# A nanobody at the chain ends of dihydrofolate reductase

The methionine that begins the target chain shares a surface with the valine that ends it, along with a helical patch and several acidic side chains. The target is a dihydrofolate reductase from an uncultured bacterium, and the binder is a nanobody.

Target sequence: MIAIVVAMDKNRAIGAENKIPWRIKSDLIRLSRLTRGNVVILGRKSFDSMVWYYDKSGKRMPGAQYIVVTRNSAYKPARDNAQVAHSVQGAIALAQSLGSTICVIGGGSIFDATLPYADVIYLTEVQTSIKDEVDAYFPELDPTEWREVSREHHRKNEQDQYDTEEIVLERV

Starting nanobody: EVQLVESGGGLVQAGESLRLSCAASGSLSGLLAMGWYRQPPGKQREGVAAIRNDGSLVYAESVKGRFAISKANAKNTVYLQMNSLRPEDTAVYYCKVRKIPGSYWGQGTQVTVSS

Here is the predicted structure of the unmutated complex.
């Protein structure tokens, strides 16, 4: 199973790389839970940001294996459980050899390239509309291929800037 | 390249059963899922059931409990057992294989359920 895990605003604006336009700890916890023990595919910038975050905290990164997509042949990922792939198709093939559940967590170019192969989307819709300085969007979904299976509203707590809708979409 | 051969469609009465089959030939390396779509008269094509490469199953809500998908791995054949058929199940049913790279479709088989 190939799952995309993404947070976006009401207009499909996404947090990508180092410019997440909100702070929602509840979504970071959801991301950790969804990736725990799974094979994770992501772009180099996203991976480097995760390494920096977890190095500061001293905690283990939740994924069992990471596949970092980059064209840079000299890139060395800063984790023993991380490997490099030079294409999304190669990343998926490698991930399938490593585990049955594969999580794709971005950034935007990785989402664009992996969407044709995804079975499930774990979508957090952040209840805001960011209009200034958006530099990446999640692609529009074909409603003839994607069905909403569940939707849960989550009220913000003191560590969340906005309410969220947690949505599960399935390709049938 | 993948070739899909569908069979098992036909005309039946409401409440009866049909079994569709789809035999896949060619390379299935990079397989993601095998499954069934249907296109009711005058409506958009919709997903019915799929079996993913990890063995997990997915069903449209309208067919849960009535339809069952299965796969014979040795034959690369997927089956759709359709029980308790209703007139609204009338459609052209398509086999689909989703793999890396791309997707492949069967020619479709007509299922007609009369009241």
């Amino acid at each position: 199973m190939i799952a995309i895990v993404v947070a976006m605003d009401k207009n499909r604006a996404i947090g990508a790389e180092n410019k997440i336009p909100w702070r929602i700890k509840s979504d970071l916890i959801r991301l950790s839970r969804l990736t725990r023990g799974n094979v994770v595919i992501l772009g180099r910038k996203s991976f480097d940001s995760m390494v920096w975050y977890y190095d500061k905290s001293g905690k283990r990164m939740p994924g069992a294996q990471y596949i970092v997509v980059t064209r840079n042949s000299a890139y060395k990922p800063a984790r023993d459980n991380a490997q490099v792939a030079h294409s999304v198709q190669g990343a998926i093939a490698l991930a399938q050899s490593l585990g049955s559940t594969i999580c794709v967590i971005g950034g935007g170019s990785i989402f664009d390239a992996t969407l044709p192969y995804a079975d499930v989307i774990y979508l957090t819709e952040v209840q805001t509309s960011i209009k200034d300085e958006v530099d990446a969007y999640f692609p529009e979904l074909d409603p003839t291929e994607w069905r909403e299976v569940s939707r849960e509203h989550h009220r913000k707590n003191e560590q969340d800037q906005y309410d969220t809708e947690e949505i599960v979409l399935e390709r049938v | 390249e993948v070739q899909l051969v569908e069979s098992g469609g036909g005309l039946v009465q409401a409440g009866e059963s049909l079994r569709l089959s789809c035999a896949a030939s060619g390379s299935l390396s990079g397989l993601l899922a095998m499954g069934w779509y249907r296109q009711p008269p005058g409506k958009q094509r919709e997903g019915v059931a799929a079996i993913r490469n990890d063995g997990s199953l997915v069903y449209a809500e309208s067919v849960k409990g009535r339809f069952a998908i299965s796969k014979a791995n040795a034959k690369n054949t997927v089956y759709l057992q359709m029980n308790s058929l209703r007139p609204e199940d009338t459609a052209v049913y398509y086999c689909k294989v989703r793999k890396i790279p791309g997707s492949y479709w069967g020619q479709g088989t007509q299922v007609t359920v009369s009241s």

All structures and effects here are computed, not measured, with each effect judged by comparing predicted interfaces. Residues are numbered sequentially along each chain, not by an antibody scheme. Each variant is made from the parent, the best design so far, and compared with it.

## The amino terminus and the nearby helix

D54E, in the binder's CDR2 loop, is predicted to be advantageous. Like the aspartate, the glutamate hydrogen-bonds to the backbone of target M1 and packs against that residue, but it also reaches target S100. Binder R52 now touches M1 as well. The extra methylene probably lets the acid keep its hydrogen bond while covering more surface. This variant becomes the parent.

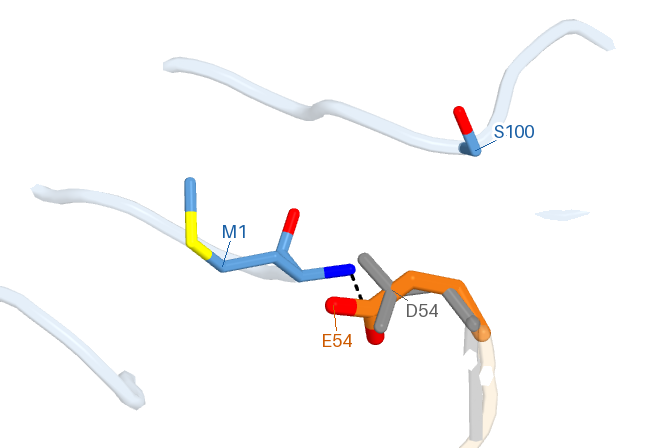
D54E beside target M1 and S100, with the old side chain in gray, the new one in orange and target residues in blue. Only one of the repeated predictions is pictured each time, with dashes for its possible hydrogen bonds; the text follows the consensus of the predictions, so the two can differ.

With N53R in CDR2 and K96R in CDR3, the next variant scores above the parent. Binder R53 lies against target Q96, which the asparagine only grazed. Binder R96 forms a salt bridge with target E145, a pairing the lysine makes in the starting design but does not hold in the parent. Greater reach may help at both positions, though this comparison cannot divide the credit. Both replacements are carried forward.

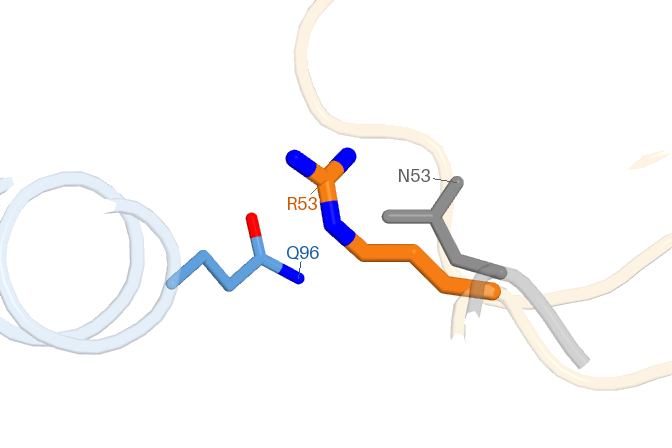
N53R beside target Q96.

## The helical patch and the acidic residues

I100Q, in CDR3, is predicted to be severely damaging. The isoleucine packs against target Q89, I92 and Y117, whereas the glutamine keeps only Y117. A new hydrogen bond from binder R98 to the backbone of target P116 does not compensate. The patch appears to suit a branched hydrocarbon better than a polar amide, and I100 stays.

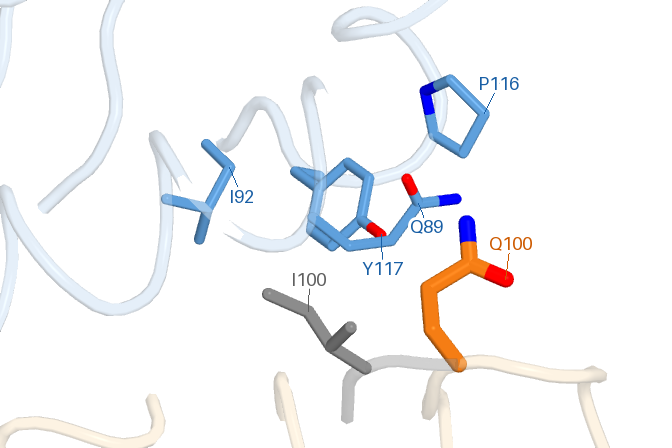
I100Q with target Q89, I92, P116 and Y117.

R52Y, in CDR2, scores far below the parent. The arginine rests against target M1 and D119 and forms a salt bridge with target E170. With tyrosine, the nanobody has no reliably predicted placement, so no new contacts can be described. Losing a positive charge beside these acids is a likely cause.

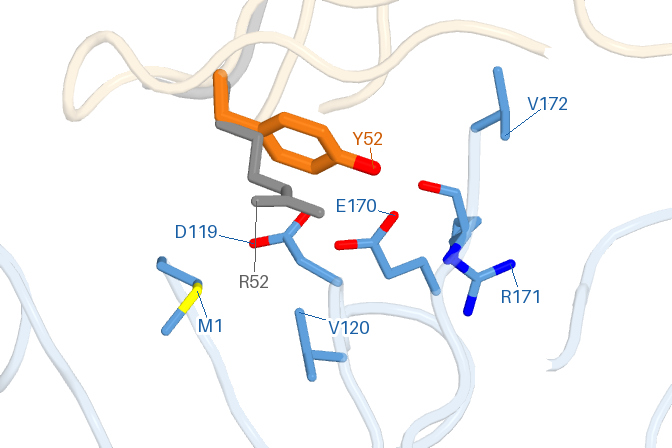
R52Y laid onto the parent's pose, with target M1, D119, V120, E170, R171 and V172.

The combination of A50I in CDR2 and P101S in CDR3 is predicted to bind much worse. I50 meets target V172, where alanine had no lasting contact, while S101 gives up the proline's light touch on target Q89 and Y117. Binder V58 gains contact with target E170, and binder R98 bonds to the backbone of target P116. These contacts do not explain so large a drop. Crowding or a looser CDR3 could contribute, and neither replacement is kept.

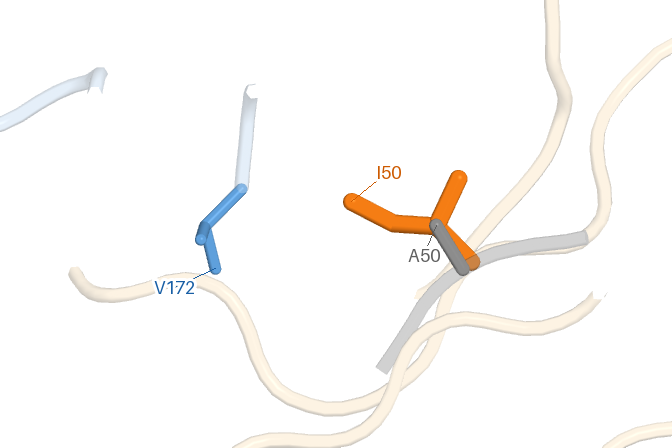
A50I beside target V172.

For R96I in CDR3, the predicted damage is large. Isoleucine is short and uncharged, so it cannot reproduce the arginine's salt bridge with target E145, and the modelled binding arrangement becomes uncertain. The ion pair may help hold the nanobody in position. The parent is unchanged.

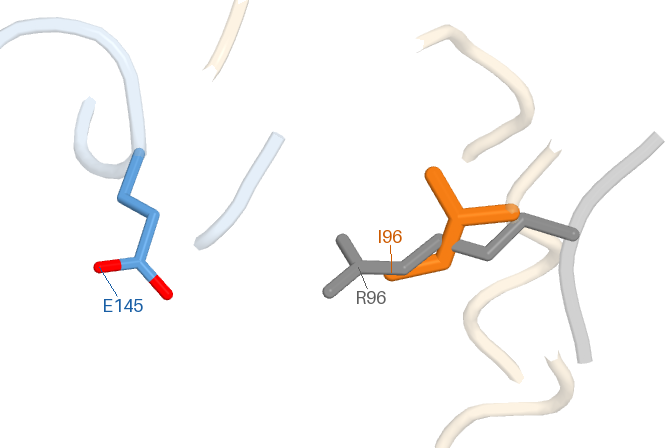
R96I with target E145.

## CDR1 and its CDR2 neighbours

L32I, in CDR1, is predicted to bind better than the parent. Leucine packs on target Y117, and isoleucine keeps that contact while adding target I2. Next to it, binder L31 gains a backbone hydrogen bond to target Q96. Since the side chains are isomers, the benefit probably comes from shape, with branching nearer the backbone seating the loop more closely. This variant is the new parent.

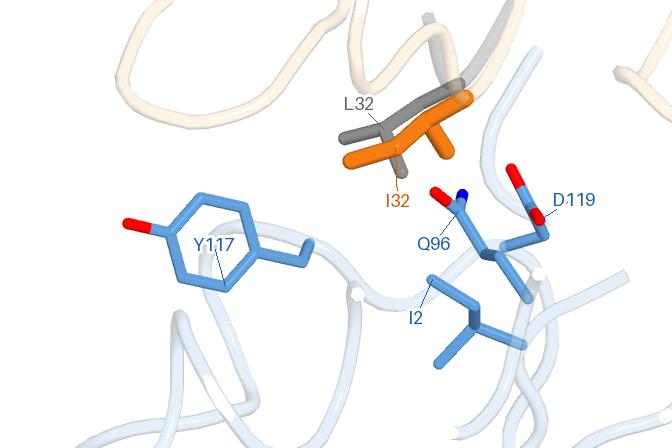
L32I among target I2, Q96, Y117 and D119.

At the same position, I32F scores far below the new parent. The isoleucine's packing against target I2 and Y117 gives way to a model with no dependable orientation. Phenylalanine is also hydrophobic, but its rigid ring may be too large for the space. I32 is retained.

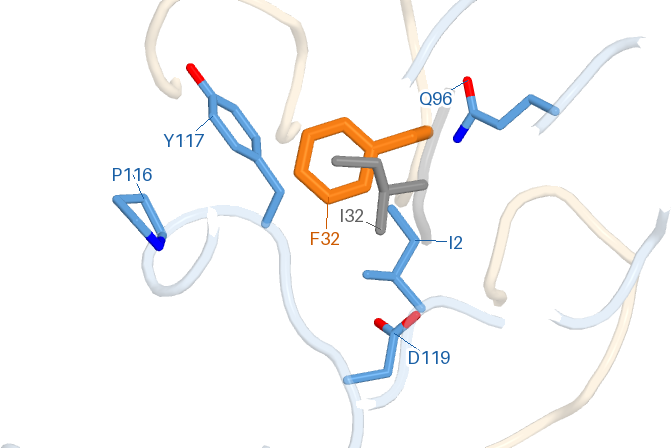
I32F among target I2, Q96, P116, Y117 and D119.

Together, G30Q in CDR1 and E54M in CDR2 are predicted to be strongly damaging. Q30 only brushes target A93 and Q96, the latter already grazed by the glycine. M54 still touches target S100 but loses the glutamate's hydrogen bond and packing with target M1, and binder R52 loses M1 too. Framework Q44 of the binder picks up target T144. The loss around M1 is a plausible cause, although removing the flexible glycine may also matter. Both replacements are dropped.

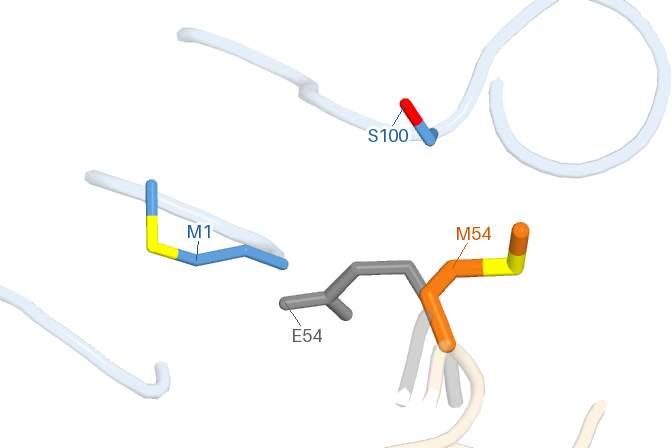
E54M with target M1 and S100.

R52Y, now made in the parent carrying I32, again scores far lower. The arginine's contacts with target M1, D119 and E170 are exchanged for an unresolved placement. The improved CDR1 packing apparently cannot make up for the missing arginine.

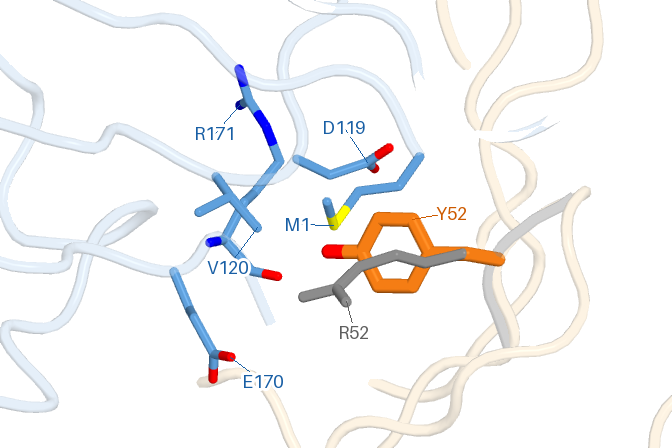
R52Y laid onto the pose of the I32 parent, with target M1, D119, V120, E170 and R171.

## Around the carboxyl terminus

R96K restores the original CDR3 lysine and is predicted to bind worse. The arginine pairs with target E145 despite lying near the like charge of target R171. Lysine makes no stable contact, and binder framework residue Y37 loses its packing on target V172. Charge alone therefore seems insufficient, and the longer reach and broad guanidinium group of arginine may be what secures the bridge. This comparison supports R96 independently of R53, and the arginine stays.

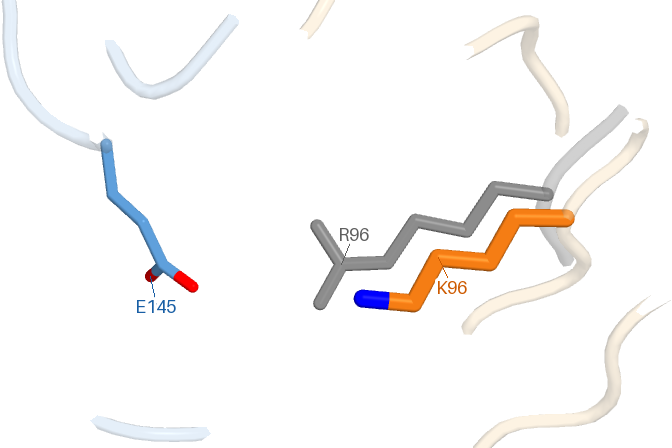
R96K with target E145.

Pairing Y59K in CDR2 with R96K also scores below the parent. The backbone hydrogen bond from binder Y59 to target R147 disappears, leaving K59 in glancing contact with R147 and V172. K96 only skims target E145. Packing is also lost between binder Y37 and target V172, and between binder I100 and target Y117. Because R96K is unfavorable alone, the part played by Y59K is unclear. Neither is carried forward.

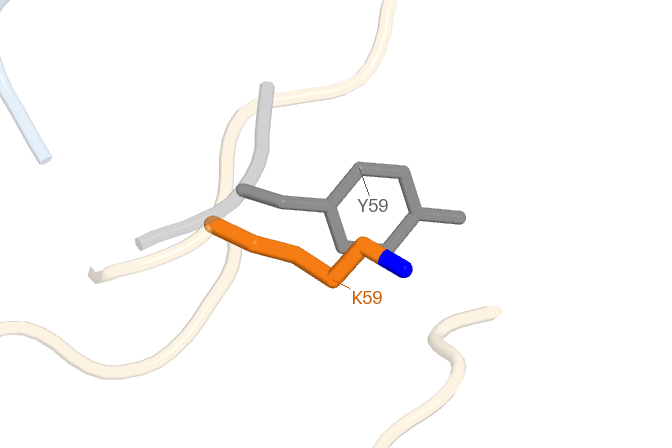
Y59K, with no target residue close enough to be drawn.

V58S, in CDR2, is predicted to be damaging. Valine packs against target V172, while serine instead hydrogen-bonds to target E170. An exposed hydrogen bond competes with water and may be worth less than the nonpolar contact it displaces. The parent keeps V58.

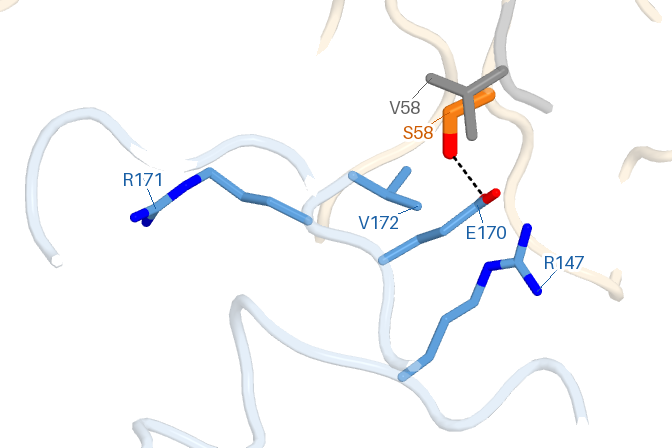
V58S with target R147, E170, R171 and V172.

## The loops facing M1 and Q96

With E54R in CDR2, the nanobody is predicted to bind far worse. The glutamate bonds to the backbone of target M1 and packs on M1 and S100, but the arginine variant has no well-defined position on the target. A carboxylate accepts hydrogen bonds and complements a free amino terminus, whereas arginine donates them and brings more positive charge beside binder R52 and R53. That mismatch may explain the result, and E54 stays.

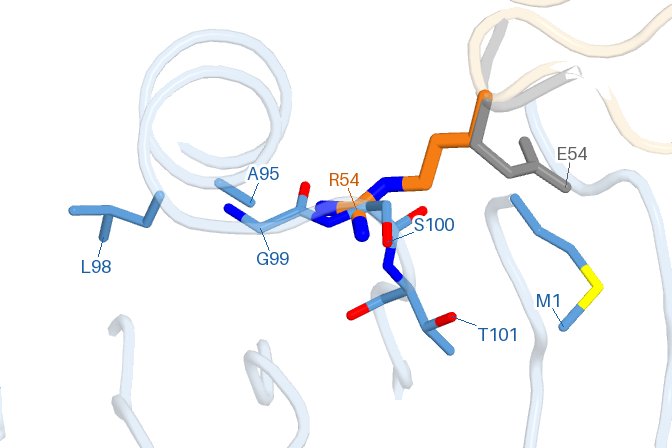
E54R laid onto the parent's pose, with target M1, A95, L98, G99, S100 and T101.

L31F, in CDR1, is predicted to be tolerated, scoring about level with the parent. Both leucine and phenylalanine hydrogen-bond to target Q96 through their own backbone, which probably explains why the side chain matters little. With no clear gain, L31 is retained.

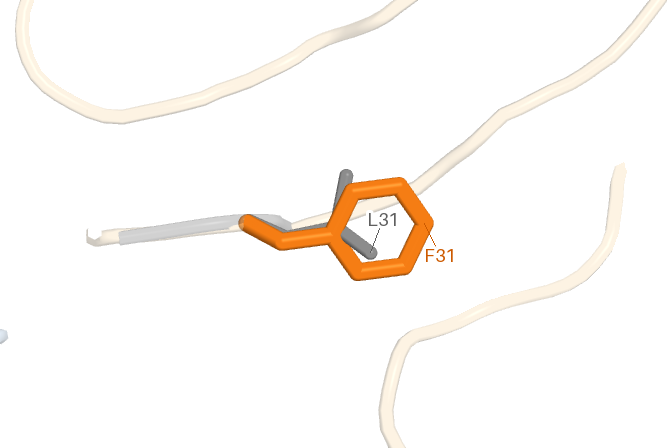
L31F, with no target residue near enough to be shown.

R52N, in CDR2, falls far below the parent in score. Asparagine is polar but neutral and short, so it cannot replace the salt bridge to target E170 and is unlikely to span target M1 and D119 as arginine does. Its complex is not predicted with confidence, suggesting that polarity alone is not enough.

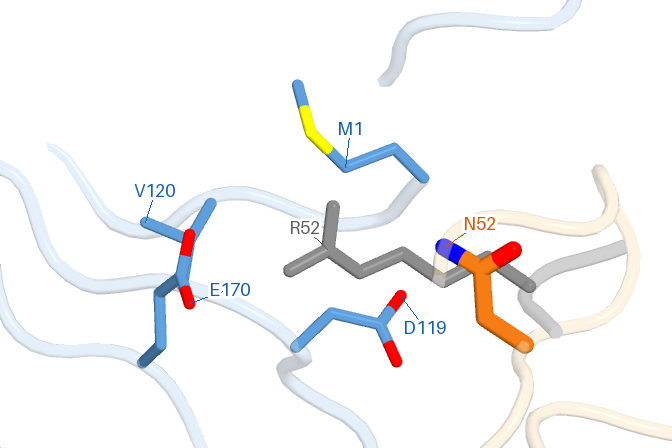
R52N with target M1, D119, V120 and E170.

R52F, at the same position, is predicted to be highly damaging. The ring offers packing surface but no charge for target D119 and E170, and again the model settles on no trustworthy placement. Tyrosine, asparagine and phenylalanine all lack the arginine's long, positively charged side chain, the simplest explanation for their shared outcome. R52 stays.

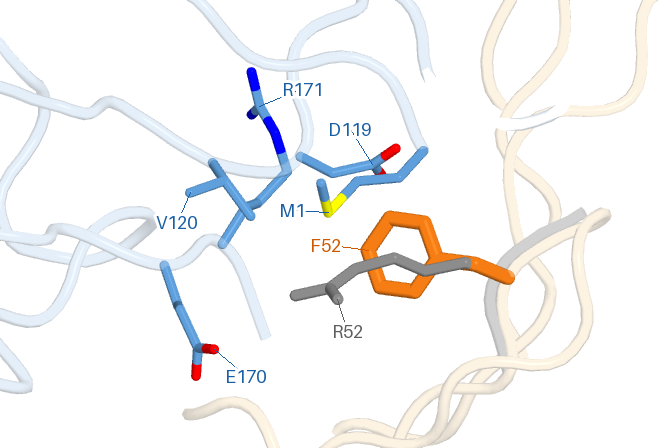
R52F laid onto the parent's pose, with target M1, D119, V120, E170 and R171.

## What the site asks of a binder

The best design carries L32I, N53R, D54E and K96R. It scores far above the starting nanobody, and its interface is predicted with confidence.

Final nanobody: EVQLVESGGGLVQAGESLRLSCAASGSLSGLIAMGWYRQPPGKQREGVAAIRREGSLVYAESVKGRFAISKANAKNTVYLQMNSLRPEDTAVYYCRVRKIPGSYWGQGTQVTVSS

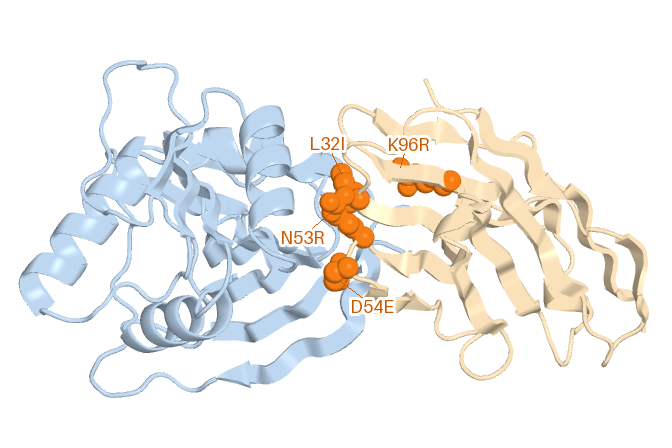
The whole final complex, with the target in pale blue, the binder in pale orange and side chains that differ from the start as orange spheres.

The predictions favor charges placed to match the site: arginine at binder position 52 for target E170, arginine at 96 for target E145, and glutamate at 54 for the backbone of target M1. Binder R98, which pairs with target D119 and bonds to the backbone of Y117 and A118, also contributes contacts but is never varied. Binder R53 packs on target Q96, though its own benefit is not isolated.

They also favor branched aliphatic side chains on the binder: isoleucine at 32 against target I2 and Y117, isoleucine at 100 against target Q89, I92 and Y117, and valine at 58 against target V172, which binder Y37 also contacts. Position 31 works through its backbone and accepts leucine or phenylalanine.

The changes to avoid in the binder, according to the models, are a neutral residue at 52, isoleucine or even lysine at 96, reversed charge at 54, an aromatic ring at 32, and polar side chains at 58 or 100.